Nanobody variants against a TlpA family protein disulfide reductase

The target was a TlpA family protein disulfide reductase from unclassified Candidatus Eisenbacteria, possibly a single domain of it.

Target sequence: MSSGSLPRWIAFTTTALMLGAAVATAEAGDMMAPAFAVKTVDGKTLKLADLRNKPVILDFWATWCGPCRASMPDLNDMQARYGTKGLTVIGMSVDETGPAPVKRFAGQLGVKFTIAMANDEVLDAYGPIRSIPTTFFINRKGEIVRRVIGRIDTETMNAYVQEILE

Starting nanobody (numbered sequentially along the chain): QVQLVESGGGLVQPGGSLRLSCAASRSLGIGYRVGWYRQAPGKERESVASHRTGQPPEYADSVKGRFTISRDNAKNTVYLQMNSLKPEDTAVYYCTTTRTFSGEESWGQGTQVTVSS

Predicted structure:
């Protein structure tokens, strides 16, 4: 009575599992944040490449946007709390009025983080941006972990910042 | 750069309605202003409607309350709803886009609208 030829052949097939399908890798869900080069409201050049290995919050806003203005206190708080861990908050203004009115407006709101002026290239690269505010959470690897349309409540803001601090 | 194709023009009676469509070759967000111009025979082109993301639409006085610009984000399409049409609305209608910061313009080929009995 023989028995035992079949089990050995089944064990061989488990090796195919290692074909790195798991490495499937390249989870297509997370995308690299597009490069940009913009001017701050103080006239300094700001490039995403200069923030390599730092967590970034990139918030597209305008002075005429009520919900954008309502988000500014939480963005200030994130910058204050996590700046020492490398967090850089950038308010990317889509205002067409130029930097001086935007700088003045941000000052009146008590904004403490970097304000920069958008250009067509950054809007193309991060677009389509169909409404504002639109906020990107970029981790130290330069990956967009979260893209949020509309105002972000304080609890969600804290959770998303924790995801990019690592 | 952006390719624009208008459709929906035609012959309509006074008081009638038409909806013009403009298919764009790419998504149009806050980086673009969209608009409609028209040119009647023997006249200069004039702005009819324009829209900037996050702002109210703007209209020529001659069409306020009768025309509505809108868009369908899923289809990359801009619309002009034209109601209460008058003979003086007879024109070739052009869809346009303008880059927000550079001002670079793109234009469709136009669609004829004729309002006649």
């Amino acid at each position: 009575m023989s028995s035992g030829s079949l089990p050995r052949w089944i064990a061989f097939t488990t090796t195919a599992l290692m074909l790195g399908a798991a490495v499937a890798t390249a989870e297509a869900g997370d995308m690299m944040a597009p490069a940009f080069a913009v001017k701050t409201v103080d006239g300094k050049t700001l490039k995403l490449a200069d923030l390599r290995n730092k967590p970034v919050i990139l918030d597209f806003w305008a002075t005429w946007c009520g919900p954008c203005r309502a988000s500014m206190p939480d963005l200030n708080d994130m910058q204050a709390r996590y700046g020492t861990k490398g967090l850089t908050v950038i308010g990317m203004s889509v205002d067409e009025t130029g930097p001086a009115p935007v700088k003045r407006f941000a000052g009146q709101l008590g904004v403490k983080f970097t304000i920069a002026m958008a250009n067509d290239e950054v809007l193309d690269a991060y677009g389509p941006i169909r409404s504002i505010p639109t906020t990107f959470f970029i981790n130290r690897k330069g990956e967009i972990v979260r893209r949020v349309i509309g105002r972000i409540d304080t609890e969600t803001m804290n959770a998303y910042v924790q995801e990019i601090l690592e | 750069q952006v390719q624009l194709v208008e459709s929906g023009g035609g012959l309509v009676q006074p008081g009638g309605s038409l909806r013009l469509s403009c298919a764009a070759s790419r998504s149009l967000g806050i980086g673009y202003r969209v608009g409609w111009y028209r040119q009647a025979p023997g006249k200069e082109r004039e702005s009819v409607a324009s829209h900037r993301t996050g702002q109210p639409p703007e209209y020529a006085d001659s069409v306020k309350g009768r025309f509505t610009i809108s868009r369908d984000n899923a289809k990359n399409t801009v619309y002009l709803q034209m109601n209460s049409l008058k003979p003086e609305d007879t024109a070739v209608y052009y869809c346009t886009t303008t880059r927000t910061f550079s001002g670079e313009e793109s234009w469709g080929q136009g669609t004829q609208v004729t309002v006649s009995s």

All structures and binding effects described here were predicted by computation, and none was measured.

Variant 1. S27→A/S102→F, in CDR1 and CDR3, scored far below the starting design, which remained the template. Binder S27 had rested against target P128 and hydrogen-bonded to R130, while binder S102 had hydrogen-bonded to target D120 through both backbone and side chain. Both edits removed a hydroxyl, and one added a bulky ring. The variant could not be placed reliably on the target, and the two effects could not be separated.

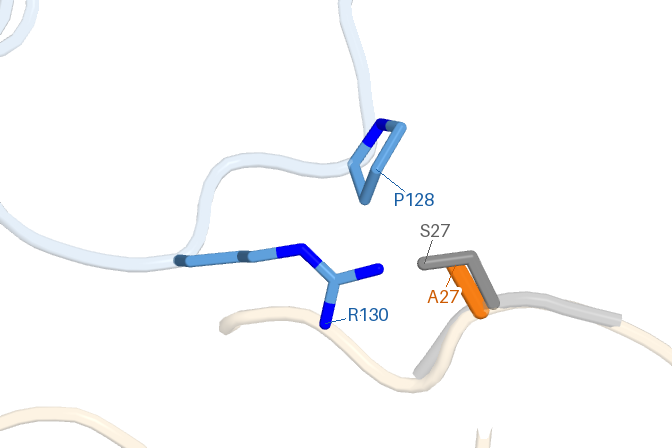
S27→A near target P128 and R130, overlaid on the earlier design's pose, with the old side chain gray, the new one orange and target residues blue. Each close-up shows one of several predicted models, with close polar atoms joined by dashes; a bond that most other predictions lack is treated as absent in the text.

Variant 2. With I30→F/T100→F, in CDR1 and CDR3, computed binding went down. Binder I30 had lain among target V94, L123, I129 and I132, with a backbone-to-backbone hydrogen bond to I129. F30 kept that bond and reached target W64, R130 and S131, but left L123. F100 touched target E96, as threonine had. Elsewhere, binder R52 and F101 lost packing against target E96 and V94, respectively, and binder R99 lost its bond to the target D120 backbone. The larger rings may have displaced their neighbors.

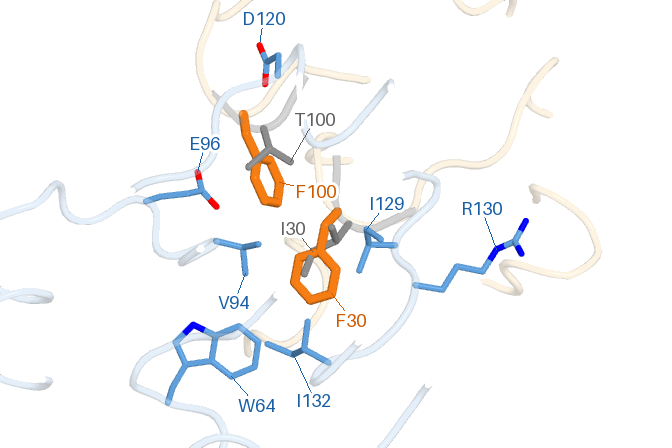
I30→F/T100→F with target W64, V94, E96, D120, I129, R130 and I132.

Variant 3. R26→E/S102→A, in CDR1 and CDR3, left computed binding about level, and the template stood. Binder R26 had formed a salt bridge with target D124, whereas glutamate found no stable partner. A102 kept only the backbone hydrogen bond to target D120. Neither the salt bridge nor the serine hydroxyl seemed essential here, although opposing effects could have cancelled.

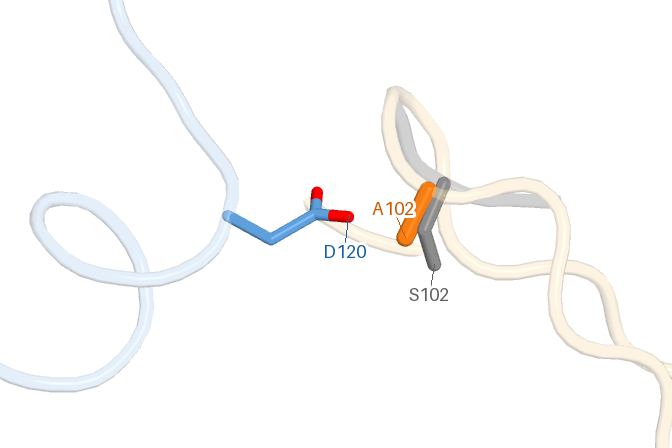
S102→A beside target D120.

Variant 4. The CDR3 pair T100→H/S102→H was predicted to destabilize the complex severely. The template's T100 and S102 had met target E96 and D120, but the variant gave no dependable binding geometry. Both pairs that put a ring at 102 had now fared badly, which suggested limited room there, though neither isolated that edit.

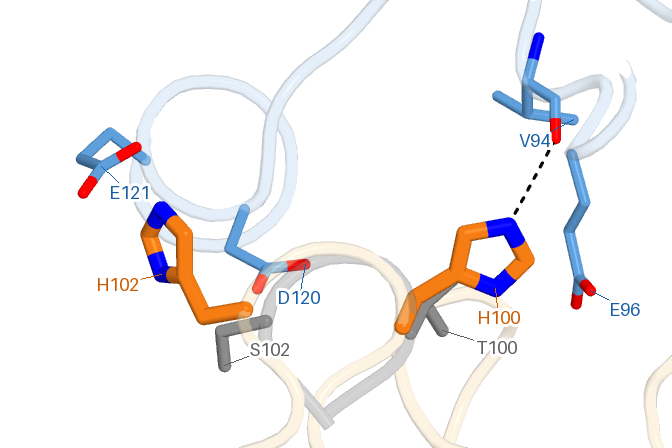
T100→H/S102→H with target V94, E96, D120 and E121.

Variant 5. I30→M/R52→W, in CDR1 and CDR2, was far inferior by the score. Methionine replaced a branched side chain in the target's hydrophobic patch, and tryptophan removed the charge that had let binder R52 form a salt bridge with target E96. Losing that pairing was a plausible cost, but the modelled placement was too uncertain to assign blame.

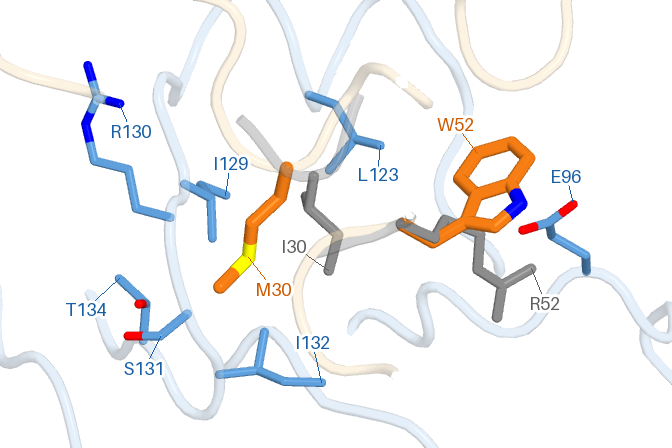
I30→M/R52→W overlaid on the earlier design's pose, with target E96, L123, I129, R130, S131, I132 and T134.

Variant 6. After L28→E in CDR1, computed binding fell steeply. Binder L28 had only grazed target R130, and no trustworthy complex emerged with glutamate, so the contacts did not explain the drop. The leucine may have supported the shape of its own loop.

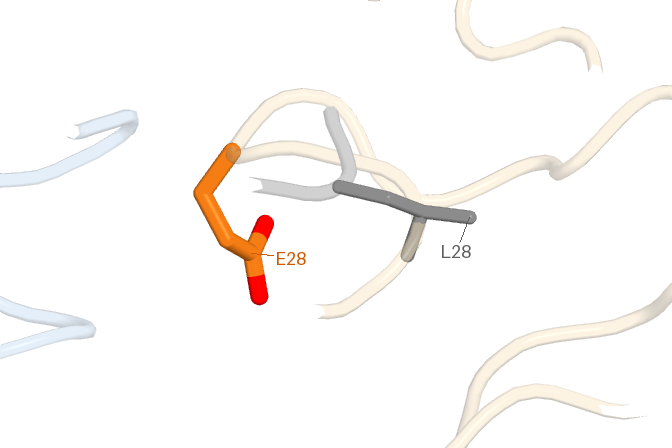
L28→E overlaid on the earlier design's pose, with no target residue close enough to be drawn.

Variant 7. I30→L in CDR1 scored about the same as the template and was not kept. Leucine retained the backbone bond and packing with target I129 but gave up V94, L123 and I132. The I129 contact therefore appeared to matter more than the wider hydrophobic reach.

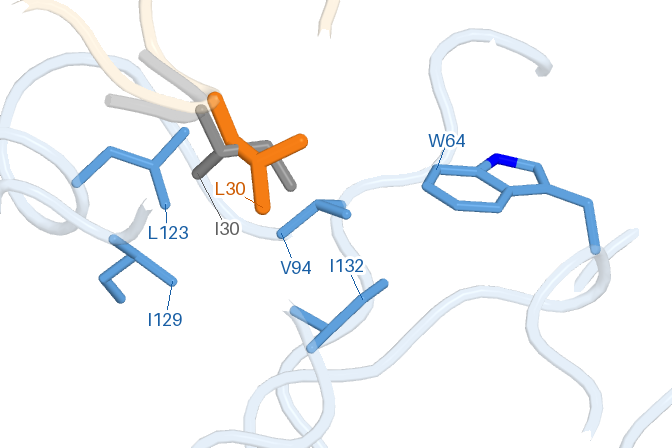
I30→L with target W64, V94, L123, I129 and I132.

Variant 8. G54→V in CDR2 raised computed binding and gave a new template. Glycine had only brushed target W64, whereas valine settled against W64 and S131. Neighboring binder T53 also gained a hydrogen bond to the backbone of target R130. A nonpolar side chain probably filled vacant space beside the tryptophan ring.

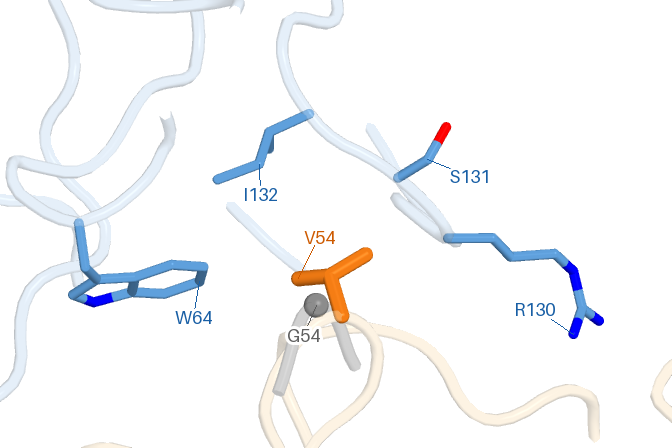
G54→V with target W64, R130, S131 and I132.

Variant 9. G29→L in CDR1 scored far below the template. Glycine had lightly touched target P128 and I129, and leucine made only glancing contact with R130 and S131. Binder I30 lost its backbone bond to target I129, and binder S27 lost its contacts with P128 and R130. New contacts from binder T53 to target W64 and from binder R99 to target D120 did not compensate. The loop seemed to need glycine's small size or backbone freedom.

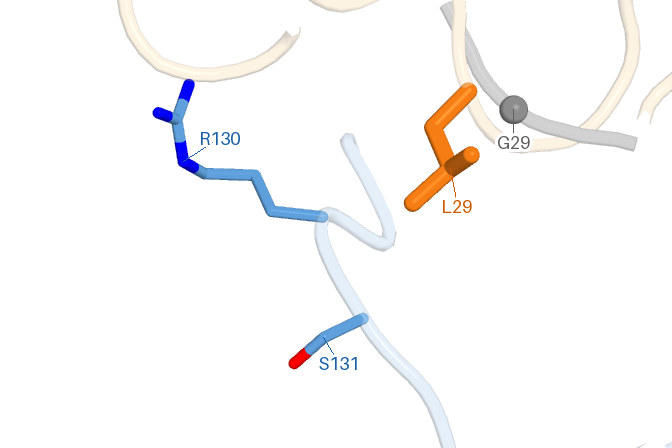
G29→L with target R130 and S131, the old binder overlaid on the new pose.

Variant 10. G31→N/V54→Y, in CDR1 and CDR2, was predicted to stabilize the complex, and both edits entered the template. Binder G31 had scarcely reached target D120 and L123. Asparagine lay against L123 and hydrogen-bonded to D120 and D124, its amide a natural partner for these helical carboxylates. Y54 kept valine's contacts with target W64 and S131, adding packing against I132 and a hydrogen bond to its backbone. Binder R26 and Y32 gained hydrogen bonds to target D124, while binder I30 lost target L123 and I132, and binder R33 lost its salt bridge to E96. Either edit, or both, could have produced the gain.

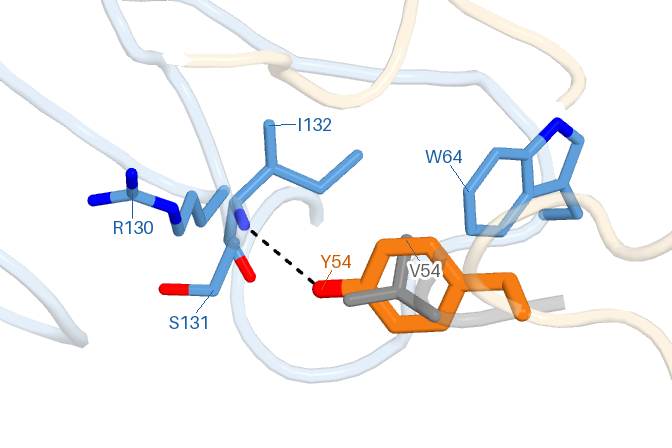
V54→Y with target W64, R130, S131 and I132.

Variant 11. S27→D/F101→L, in CDR1 and CDR3, sent computed binding sharply down. D27 kept serine's contact with target P128 and added a salt bridge to R130. Binder F101 had spanned target V94, E96, N119, D120 and L123, with a backbone bond to D120, but leucine reached only A118 and N119. Despite some new packing by binder I30 and R52, binder R26 loosened from target D124 and binder N31 lost its bond to D120. The missing aromatic ring was a likely cause, though it was not tested alone.

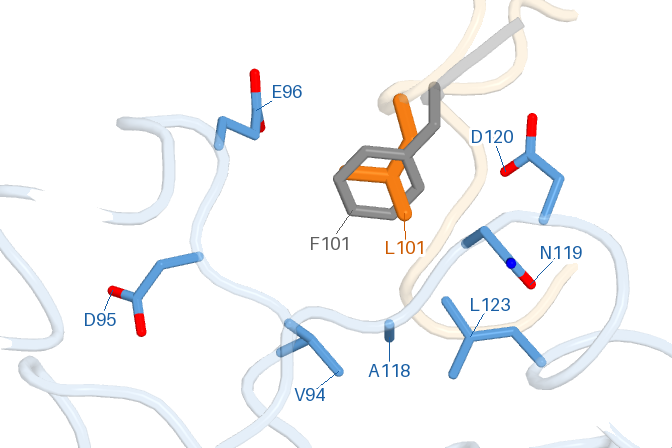
F101→L with target V94, D95, E96, A118, N119, D120 and L123.

Variant 12. R99→K in CDR3 was superior by the score and was carried forward. Arginine had rested against target D120 and formed salt bridges with E121 and D124. Lysine kept the D120 contact and the D124 bridge but dropped E121. A positive charge still faced the acidic helix, but the contacts did not account for the improvement.

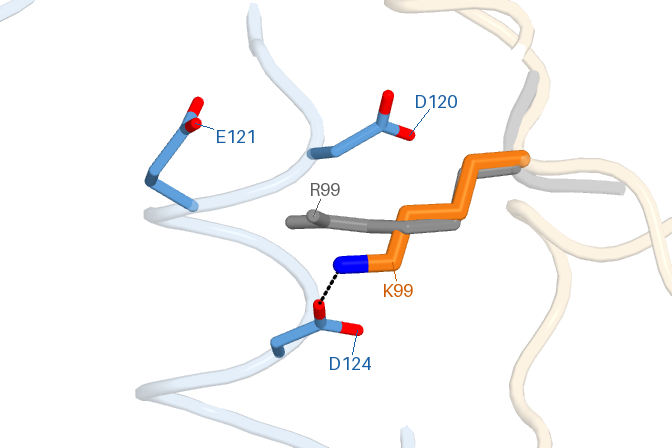
R99→K with target D120, E121 and D124.

Variant 13. S27→A/T53→Y, in CDR1 and CDR2, scored above the template and replaced it. Binder S27 had by then been touching only target P128, and alanine did the same. Binder T53 had been in marginal contact with target R130, whereas tyrosine lay against it and formed a hydrogen bond. An aromatic ring with a hydroxyl suits arginine well, so Y53 was the likelier contributor, although the edits were not separated. The tolerance of A27 here also cast suspicion on F102 in variant 1.

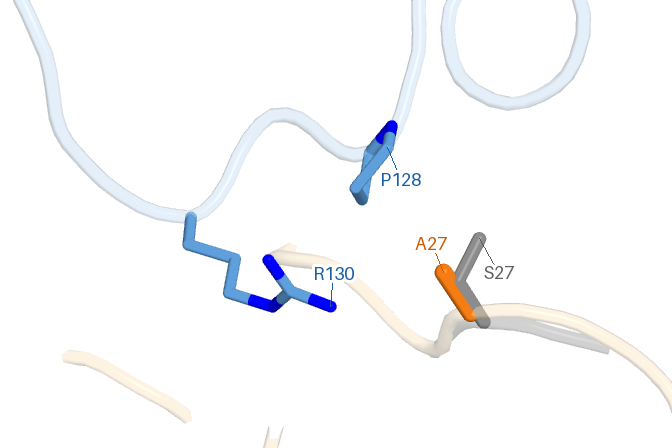
S27→A with target P128 and R130.

Variant 14. R52→K in CDR2 made no appreciable difference to computed binding, so arginine stayed. Both side chains formed a salt bridge with target E96, suggesting that either positive residue could serve.

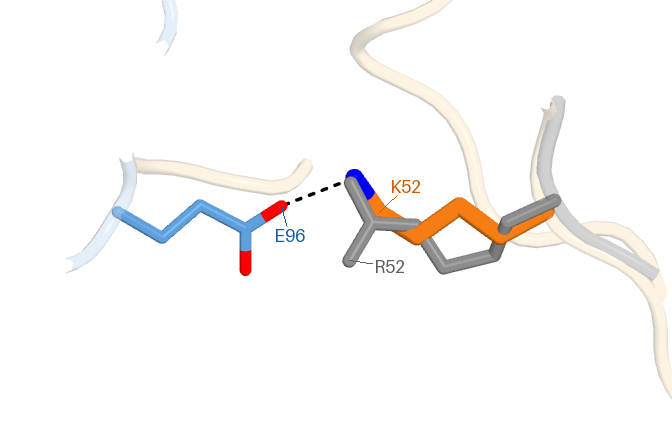
R52→K beside target E96.

Variant 15. G29→Y in CDR1 was predicted to destabilize the complex strongly. Tyrosine turned glycine's faint contacts with target P128, I129 and R130 into real packing. However, binder R26 lost its packing and backbone-directed bond at target D124, and binder N31 lost its bond to D120. As with leucine, added bulk at 29 appeared to disturb the rest of CDR1.

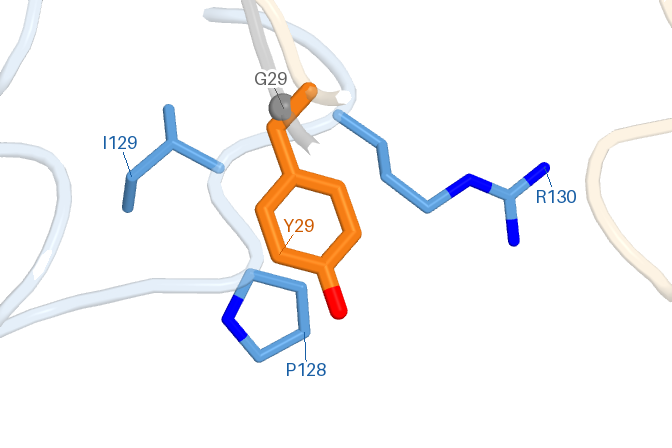
G29→Y with target P128, I129 and R130.

Variant 16. With I30→L/F101→W, in CDR1 and CDR3, computed binding held roughly steady, and neither edit was adopted. L30 kept isoleucine's contacts with target I129 and added V94 and L123. W101 reproduced the phenylalanine's contacts, including the backbone bond to target D120, while binder N31 lost its bond to that residue. Position 101 seemed able to accept a larger aromatic ring.

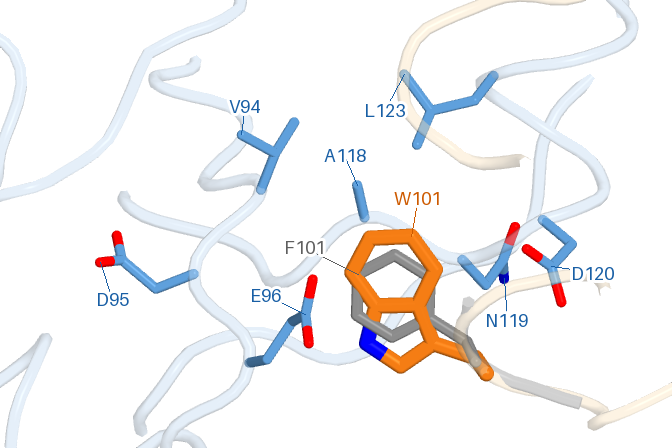
F101→W with target V94, D95, E96, A118, N119, D120 and L123.

Variant 17. N31→I in CDR1 scored far below the template. Isoleucine still touched target L123 but could not replace asparagine's hydrogen bonds to D120 and D124. Binder R26 and Y32 also lost contacts with D124, and a new backbone bond from binder framework residue N73 to target R130 did not make up for them. This single edit pointed to a need for polar bonding beside the aspartates.

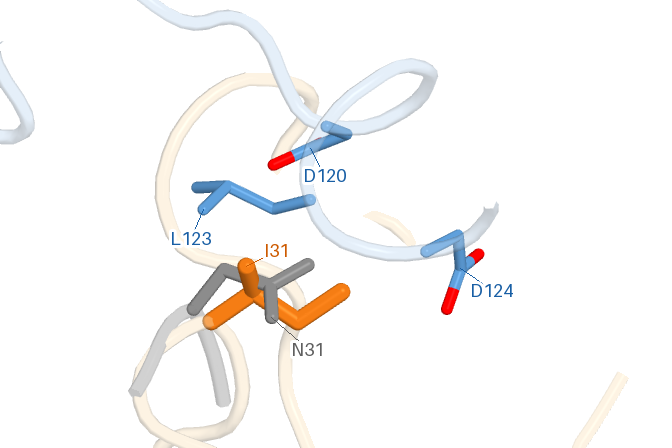
N31→I with target D120, L123 and D124.

The best design was variant 13, carrying S27→A/G31→N/T53→Y/G54→Y/R99→K. It scored far above the start, and its interface was predicted with confidence.

Final sequence: QVQLVESGGGLVQPGGSLRLSCAASRALGINYRVGWYRQAPGKERESVASHRYYQPPEYADSVKGRFTISRDNAKNTVYLQMNSLKPEDTAVYYCTTTKTFSGEESWGQGTQVTVSS

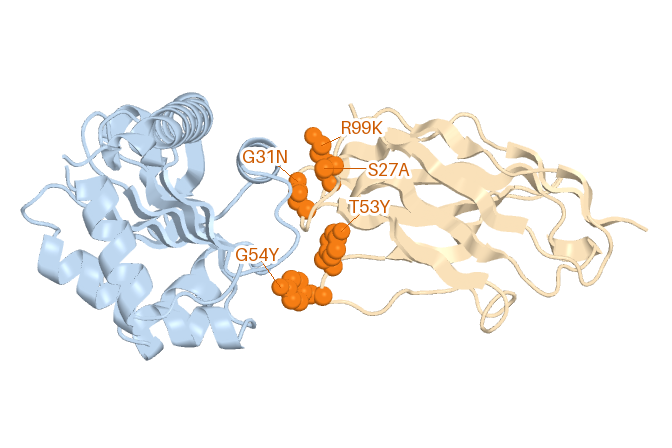
The whole final complex, with the target pale blue, the binder pale orange and side chains that differ from the start as orange spheres.

The predictions favored polar and positive side chains facing the target's acidic helix at D120 and D124: asparagine at binder 31 and lysine at 99, supported by R26, Y32 and S102. They favored an aromatic ring at binder 101, across target V94, E96 and L123, and either arginine or lysine at 52 opposite target E96. Along the target loop from P128 to I132, the preferred binder had isoleucine or leucine at 30, backbone-bonded to I129, a tyrosine at 53 joining framework N73 at R130, and another at 54 against W64 and I132. Alanine or serine sufficed at binder 27.

The predictions argued against bulk in place of binder G29, glutamate at 28 and a hydrophobic residue at 31. Rings at 100 or 102, leucine at 101 and tryptophan at 52 were also disfavored, though only in paired edits. New contacts tended to help computed binding when CDR1 kept its hold on target I129 and the acidic helix.